Substitutions in a minibinder against ribosomal RNA large subunit methyltransferase H

The target is ribosomal RNA large subunit methyltransferase H from Alphaproteobacteria, possibly a single domain of it.

Target sequence: MKIKIIAFGKFKNSQEYRQIFEYYKKRINFDIKLIELKSLLKPKKLEKEKDEIKKYINNNEFTLAMDSRGEKIDSESFSKLLFQTFSGGFKVINFVIGSEEGLDTEIKKSFKCISFGNFTWPHLLVRVMLIEQIYRALEIKKKSNYHK

Starting binder: MSLEQKAIERMMEIFREFKKADKKRRKELRKELKDLKEYLKKKGIYTDFLKSLMERIKEIMEEISQ

Modelled complex:
Amino acid sequence: MKIKIIAFGKFKNSQEYRQIFEYYKKRINFDIKLIELKSLLKPKKLEKEKDEIKKYINNNEFTLAMDSRGEKIDSESFSKLLFQTFSGGFKVINFVIGSEEGLDTEIKKSFKCISFGNFTWPHLLVRVMLIEQIYRALEIKKKSNYHK
Amino acid sequence: MSLEQKAIERMMEIFREFKKADKKRRKELRKELKDLKEYLKKKGIYTDFLKSLMERIKEIMEEISQ
Repeated sequence: MKIKIIAFGKFKNSQEYRQIFEYYKKRINFDIKLIELKSLLKPKKLEKEKDEIKKYINNNEFTLAMDSRGEKIDSESFSKLLFQTFSGGFKVINFVIGSEEGLDTEIKKSFKCISFGNFTWPHLLVRVMLIEQIYRALEIKKKSNYHK
Repeated sequence: MSLEQKAIERMMEIFREFKKADKKRRKELRKELKDLKEYLKKKGIYTDFLKSLMERIKEIMEEISQ
């Protein structure tokens, strides 16, 4: 099992977000790769960022886009999605997180879009929210007390 | 900016200050975090994610206090 998190922006100036992200990553016992891409400049920022994202995605991998207008998913449904996807034959799951301006429409049309809430997250927090939900999905699978 | 976003930003500010703070200020920051939790509960917006984020921040704050 491998998860790739493809996200724009680096933790360089946000060490508190990095600390929380690393806290969860240390507690996950399978391969998680954070691919941090530079946010690109206007004009055509979203189009350029789409092209960068595509370099890290393979057709045999399962890809989800994080989008505030995507399907609202709770932690139990997310746990089922993750483990059913892996048991269904995918070896790699990709999560794509756009910059502060979001994702290009082609990305959002090409991949299933999900959201953990009804509001716009600060862009660095989305990856922290995501890795927490991945950790929670493991704890749900184990039926531990973490997910009460 | 939504109440949830404001709450997250305040939680991160509390965490950032806690790392640099002395014992007296740390006690105040723990109280502020607790008050924020009660506010979010009262407003009906203490979601699973906000709860988890707050719990992780509190755990890290306790680890750096020891």

Every structure and outcome here is a computed prediction, and none comes from measurement.

1. Problem: How does K19Y, in the binder's first helix, compare with the start? Solution: It scores below the start, which remains the running best. Neither design can be placed reliably on the target, so contacts cannot explain the difference.

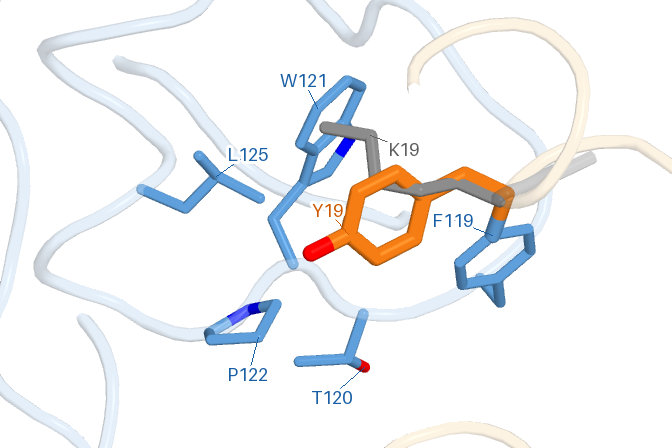
K19Y near target Phe119, Trp121 and Pro122, with the old binder overlaid on the new pose (old side chain gray, new orange, target residues blue). Dashes in these pictures mark polar contacts in a single prediction; the discussion ignores those that don't recur across predictions.

2. Problem: What does I57V do in the binder's third helix? Solution: It is predicted to strengthen binding and becomes the running best. The binder now settles into a defined position, with Val57 grazing target Ile20. The shorter side chain may let the helix seat more easily.

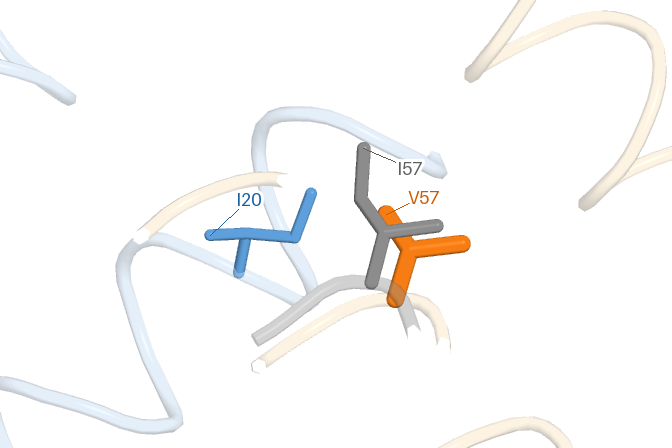
I57V beside target Ile20.

3. Problem: How does S52H, also in the third helix, fare? Solution: It scores below the running best. Binder Ser52 hydrogen-bonds to target Tyr24, Glu132 and Tyr146, whereas the histidine candidate has no dependable placement. A ring may be too bulky for this polar site.

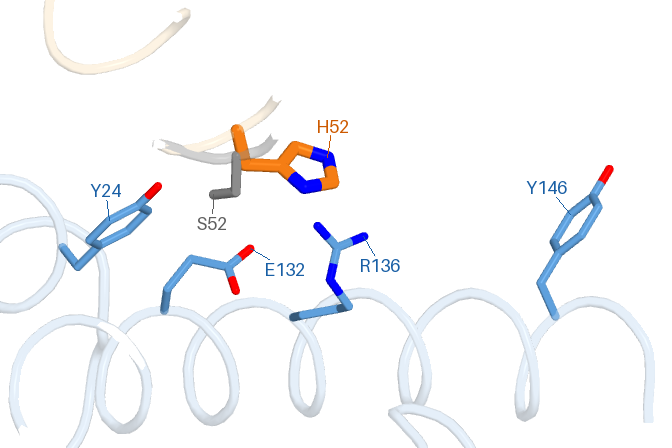
S52H with target Tyr24, Glu132, Arg136 and Tyr146.

4. Problem: What follows from R16Y/D48Q, in the first and third helices? Solution: The pair is predicted to weaken binding and is dropped. Binder Arg16 had a salt bridge with target Glu16, and Asp48 brushed target Arg136 and His147. With both charges removed, the binder's position becomes uncertain, but neither substitution can be blamed individually.

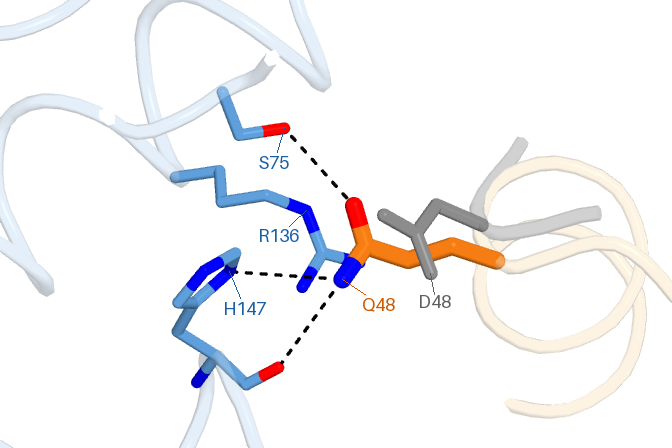
D48Q with target Ser75, Arg136 and His147.

5. Problem: Does S2A, in the binder's opening loop, matter? Solution: It scores about level with the running best and is not kept. Ser2 only skims target Thr120, and alanine makes no lasting contact. Elsewhere, binder Ile8 gains contact with target Phe119, while binder Gln5 loses its hydrogen bond to the Thr120 backbone.

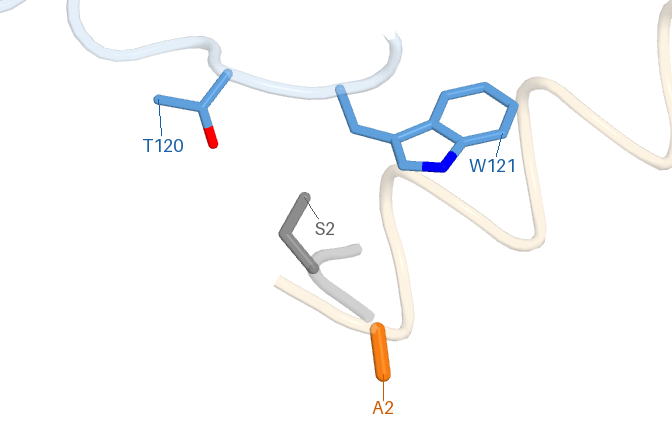
S2A near target Thr120 and Trp121.

6. Problem: What is the effect of R56A in the third helix? Solution: This candidate is expected to be a much stronger binder and becomes the running best. Arg56 hydrogen-bonded to target Tyr23 and lay against it; alanine rests on both Tyr23 and Tyr24. Binder Val57 now packs against target Ile20, Glu59 forms a salt bridge with target Arg27, and the Asp48 backbone hydrogen-bonds to target Arg136. Removing the long side chain probably lets the whole helix fit more snugly.

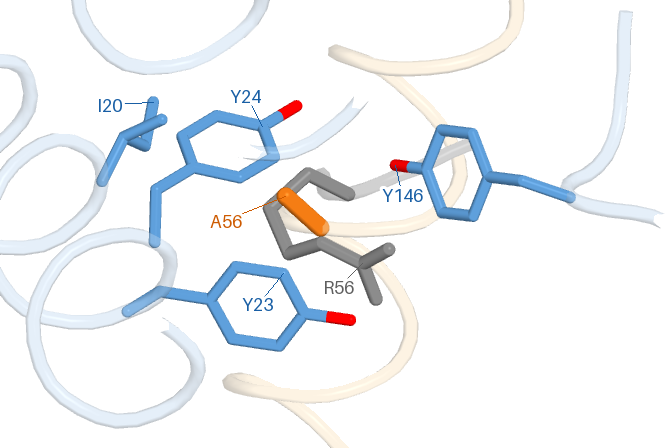
R56A with target Ile20, Tyr23 and Tyr24.

7. Problem: How does F49S, in the third helix, compare? Solution: It is predicted to weaken binding and is set aside. Binder Phe49 covers target Trp121, Leu125, Met129 and Glu132, while serine reaches only Trp121. The newly acquired links to target Arg27 and Arg136 also disappear. A small polar residue seems a poor cover for this largely hydrophobic patch.

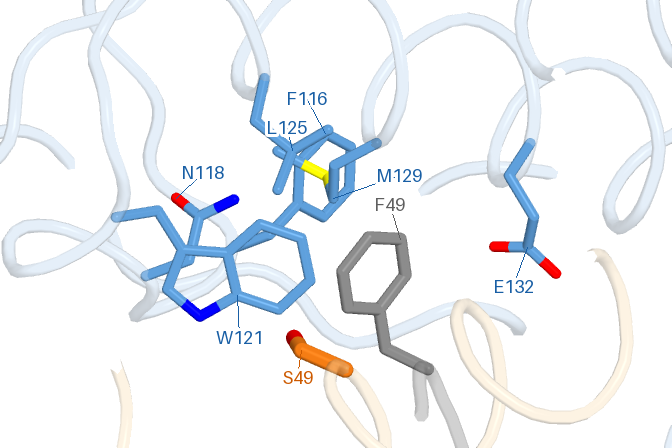
F49S with target Trp121, Leu125, Met129 and Glu132.

8. Problem: What happens with F15W in the first helix? Solution: It scores far below the running best. Binder Phe15 lies against target Glu16, Gln19 and Ile20. Tryptophan misses Ile20, and binder Val57 loses contact with it too, suggesting that the larger ring spoils the packing around this hydrophobic residue.

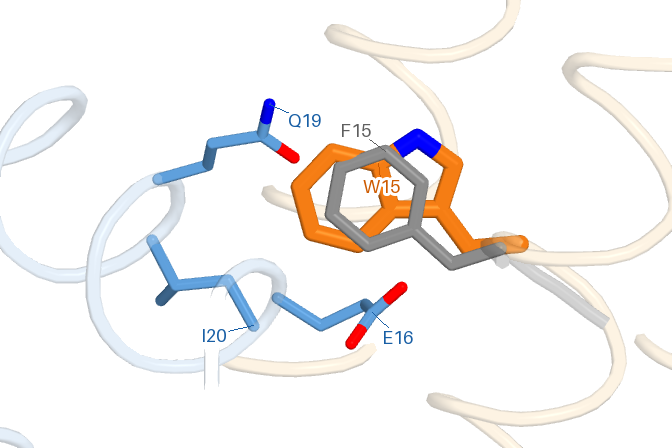
F15W with target Glu16, Gln19 and Ile20.

9. Problem: What does R30E do in the binder's second helix? Solution: Predicted binding is essentially unchanged, and the running best stands. Neither side chain holds a contact with the target, which probably explains why reversing the charge matters so little.

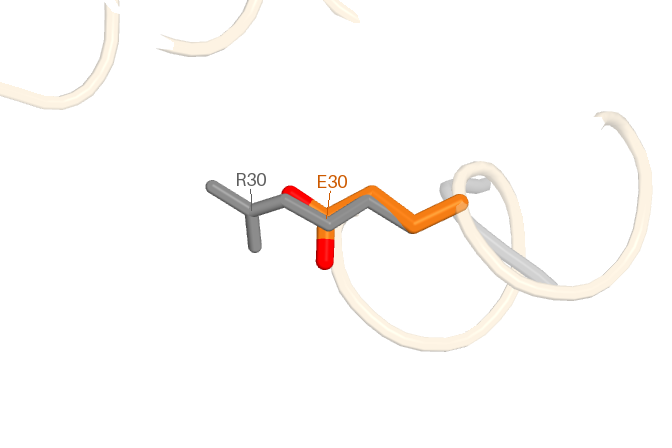
R30E, with no target residue close enough to draw.

10. Problem: How does S52W fare in the third helix? Solution: The candidate is expected to be a much weaker binder and is dropped. Tryptophan lies against target Val128, Met129 and Glu132 and hydrogen-bonds to Glu132, but serine's bonds to Tyr24 and Tyr146 are gone. The binder shifts, and its Gln5 and Ile8 leave target Pro122 and Trp121, respectively. As with histidine, bulk is the likely problem.

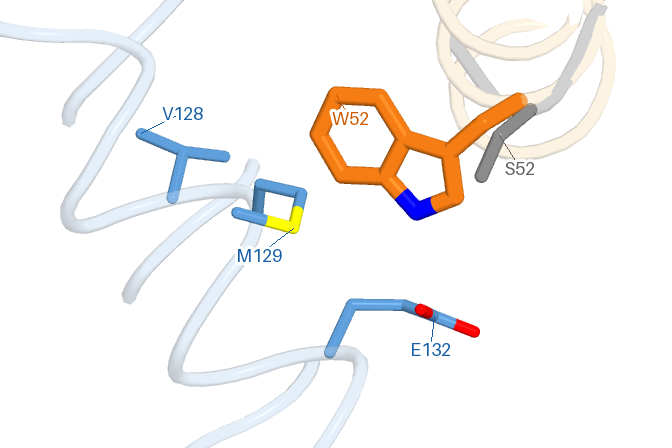
S52W with target Val128, Met129 and Glu132, the old binder overlaid on the new pose.

11. Problem: What comes of F15L/S52D, in the first and third helices? Solution: Together they score below the running best. Binder Leu15 keeps target Glu16 but loses Gln19 and Ile20. Asp52 gains a salt bridge with target Arg136, yet gives up serine's side-chain hydrogen bonds and puts a negative charge beside target Glu132. Either substitution could be responsible.

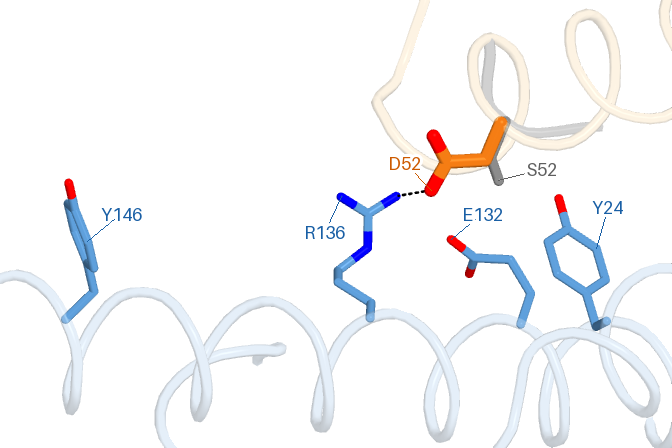
S52D with target Tyr24, Glu132 and Arg136.

12. Problem: What is the outcome of I60F in the third helix? Solution: It is predicted to weaken binding greatly and is not kept. Phenylalanine retains isoleucine's contacts with target Ile20 and Tyr23 and adds Gln19, but binder Val57 comes off Ile20. The ring may prop the helix away, so touching more residues need not mean fitting better.

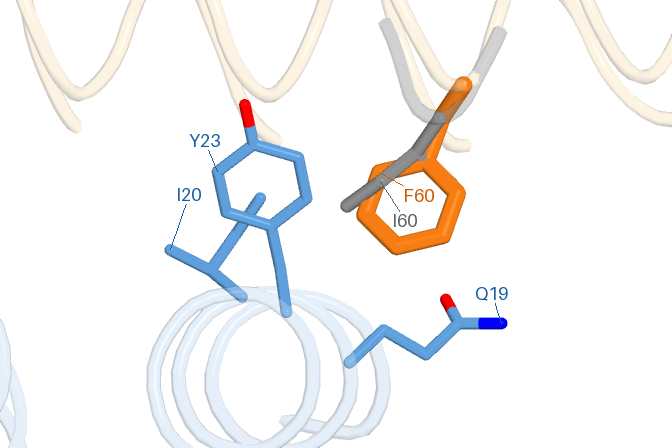
I60F with target Gln19, Ile20 and Tyr23.

13. Problem: How does F15Y/S52T, in the first and third helices, compare? Solution: It scores far below the running best. Binder Tyr15 gains a hydrogen bond to target Gln19 but loses Ile20. Thr52 still touches target Glu132, though it keeps none of serine's hydrogen bonds. Both additions are small, suggesting a tight fit at one or both sites; their effects cannot be separated.

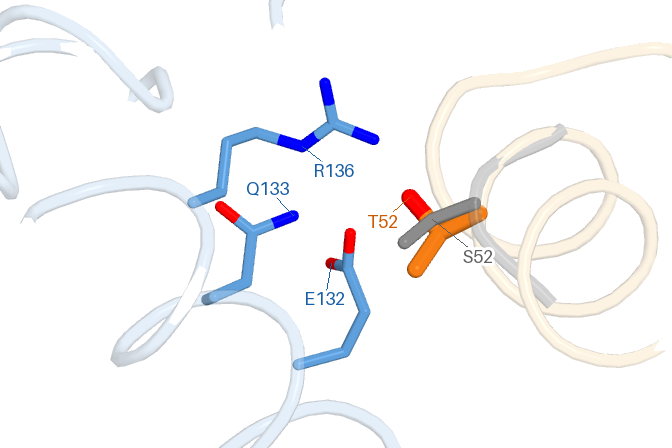
S52T with target Glu132, Gln133 and Arg136, the old binder overlaid on the new pose.

14. Problem: What does F49Y do in the third helix? Solution: The candidate is expected to be a weaker binder, so the running best stays. Tyrosine still covers target Trp121, Leu125 and Met129 but loses Glu132, and binder Ser52 trades its hydrogen bond to target Tyr24 for one to Arg136. Taken with F49S, this suggests the patch prefers a large side chain without a hydroxyl.

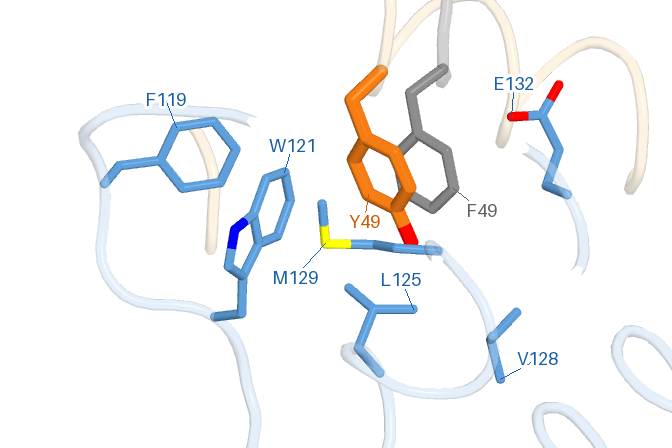
F49Y with target Trp121, Leu125, Met129 and Glu132.

15. Problem: What follows from Q5L/R16K, both in the first helix? Solution: The pair is predicted to strengthen binding and becomes the running best. Binder Leu5 stays against target Pro122, without glutamine's hydrogen bond to the Thr120 backbone. Lys16 still touches target Glu16 but lacks arginine's salt bridge. Leucine may suit the nonpolar proline ring, but the contacts do not clearly explain the gain, and neither substitution is tested alone.

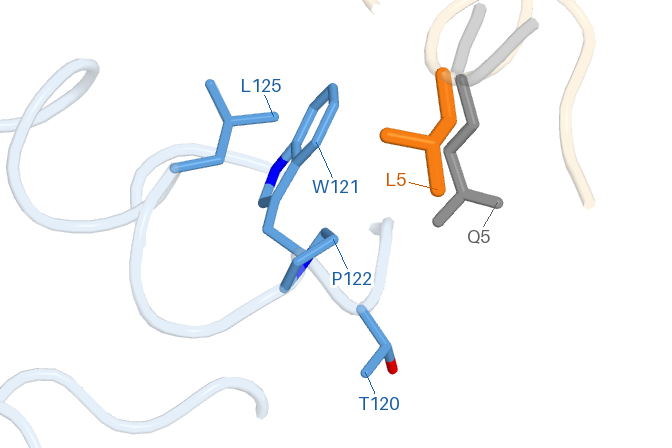
Q5L with target Thr120, Trp121 and Pro122.

16. Problem: How does E4D, in the first helix, fare? Solution: It scores about the same as the running best and is not carried forward. Binder Glu4 rests against target Phe119, while the shorter aspartate only grazes Phe119 and Trp121. Binder Ser52 gains a hydrogen bond to target Tyr146. The exact reach at position 4 appears to matter little.

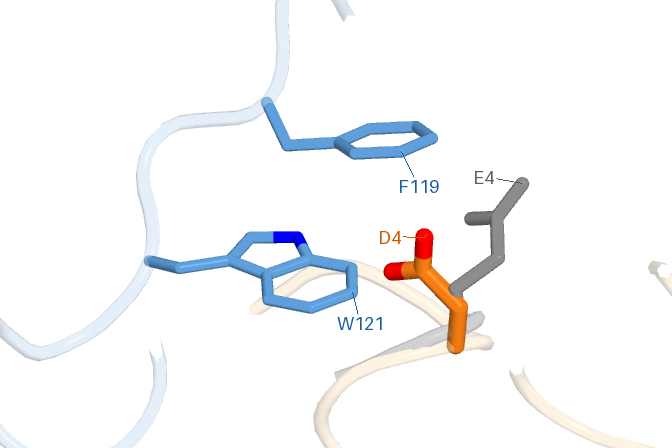
E4D near target Phe119 and Trp121.

The best design overall is candidate 15, carrying Q5L/R16K/R56A/I57V. It scores far above the start and has a confidently modelled interface.

Final binder: MSLELKAIERMMEIFKEFKKADKKRRKELRKELKDLKEYLKKKGIYTDFLKSLMEAVKEIMEEISQ

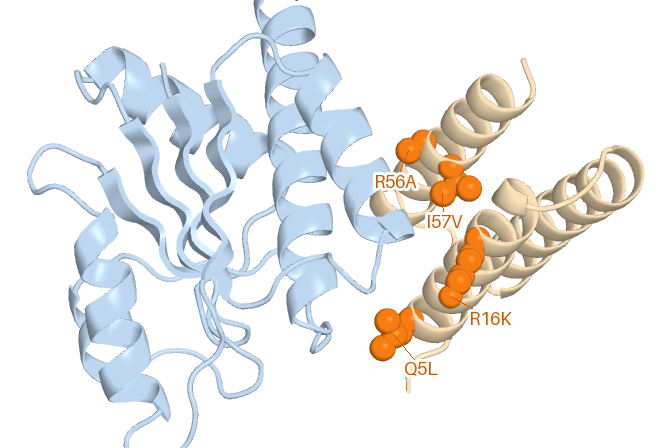
The final complex, with the target pale blue, the binder pale orange and side chains that differ from the start as orange spheres.

The predictions favor a binder whose first and third helices fit closely around the target's Ile20, Tyr23 and Tyr24. That means a small residue at binder position 56, valine at 57 and isoleucine rather than phenylalanine at 60, with Met12 and Leu53 also against Ile20. Phenylalanine is preferred at 15, beside target Glu16 and Gln19, although only tryptophan is tried there alone.

On the target's hydrophobic patch of Trp121, Pro122, Leu125 and Met129, the models favor nonpolar side chains: binder Leu5, Ile8 and Phe49. Position 52 appears to need a small, neutral hydrogen-bonding residue, serine, to link target Tyr24 and Glu132. Modelled salt bridges complete the interface, from binder Lys19 to target Glu16 and from binder Glu59 and Glu63 to target Arg27, though their individual worth is not established.

The predictions argue against larger rings at binder positions 15 and 60, bulk at 52 and 56, hydroxyl-bearing replacements at 49 and, less certainly, a negative charge beside target Glu132. The substitutions tried at 2, 4 and 30 make little predicted difference.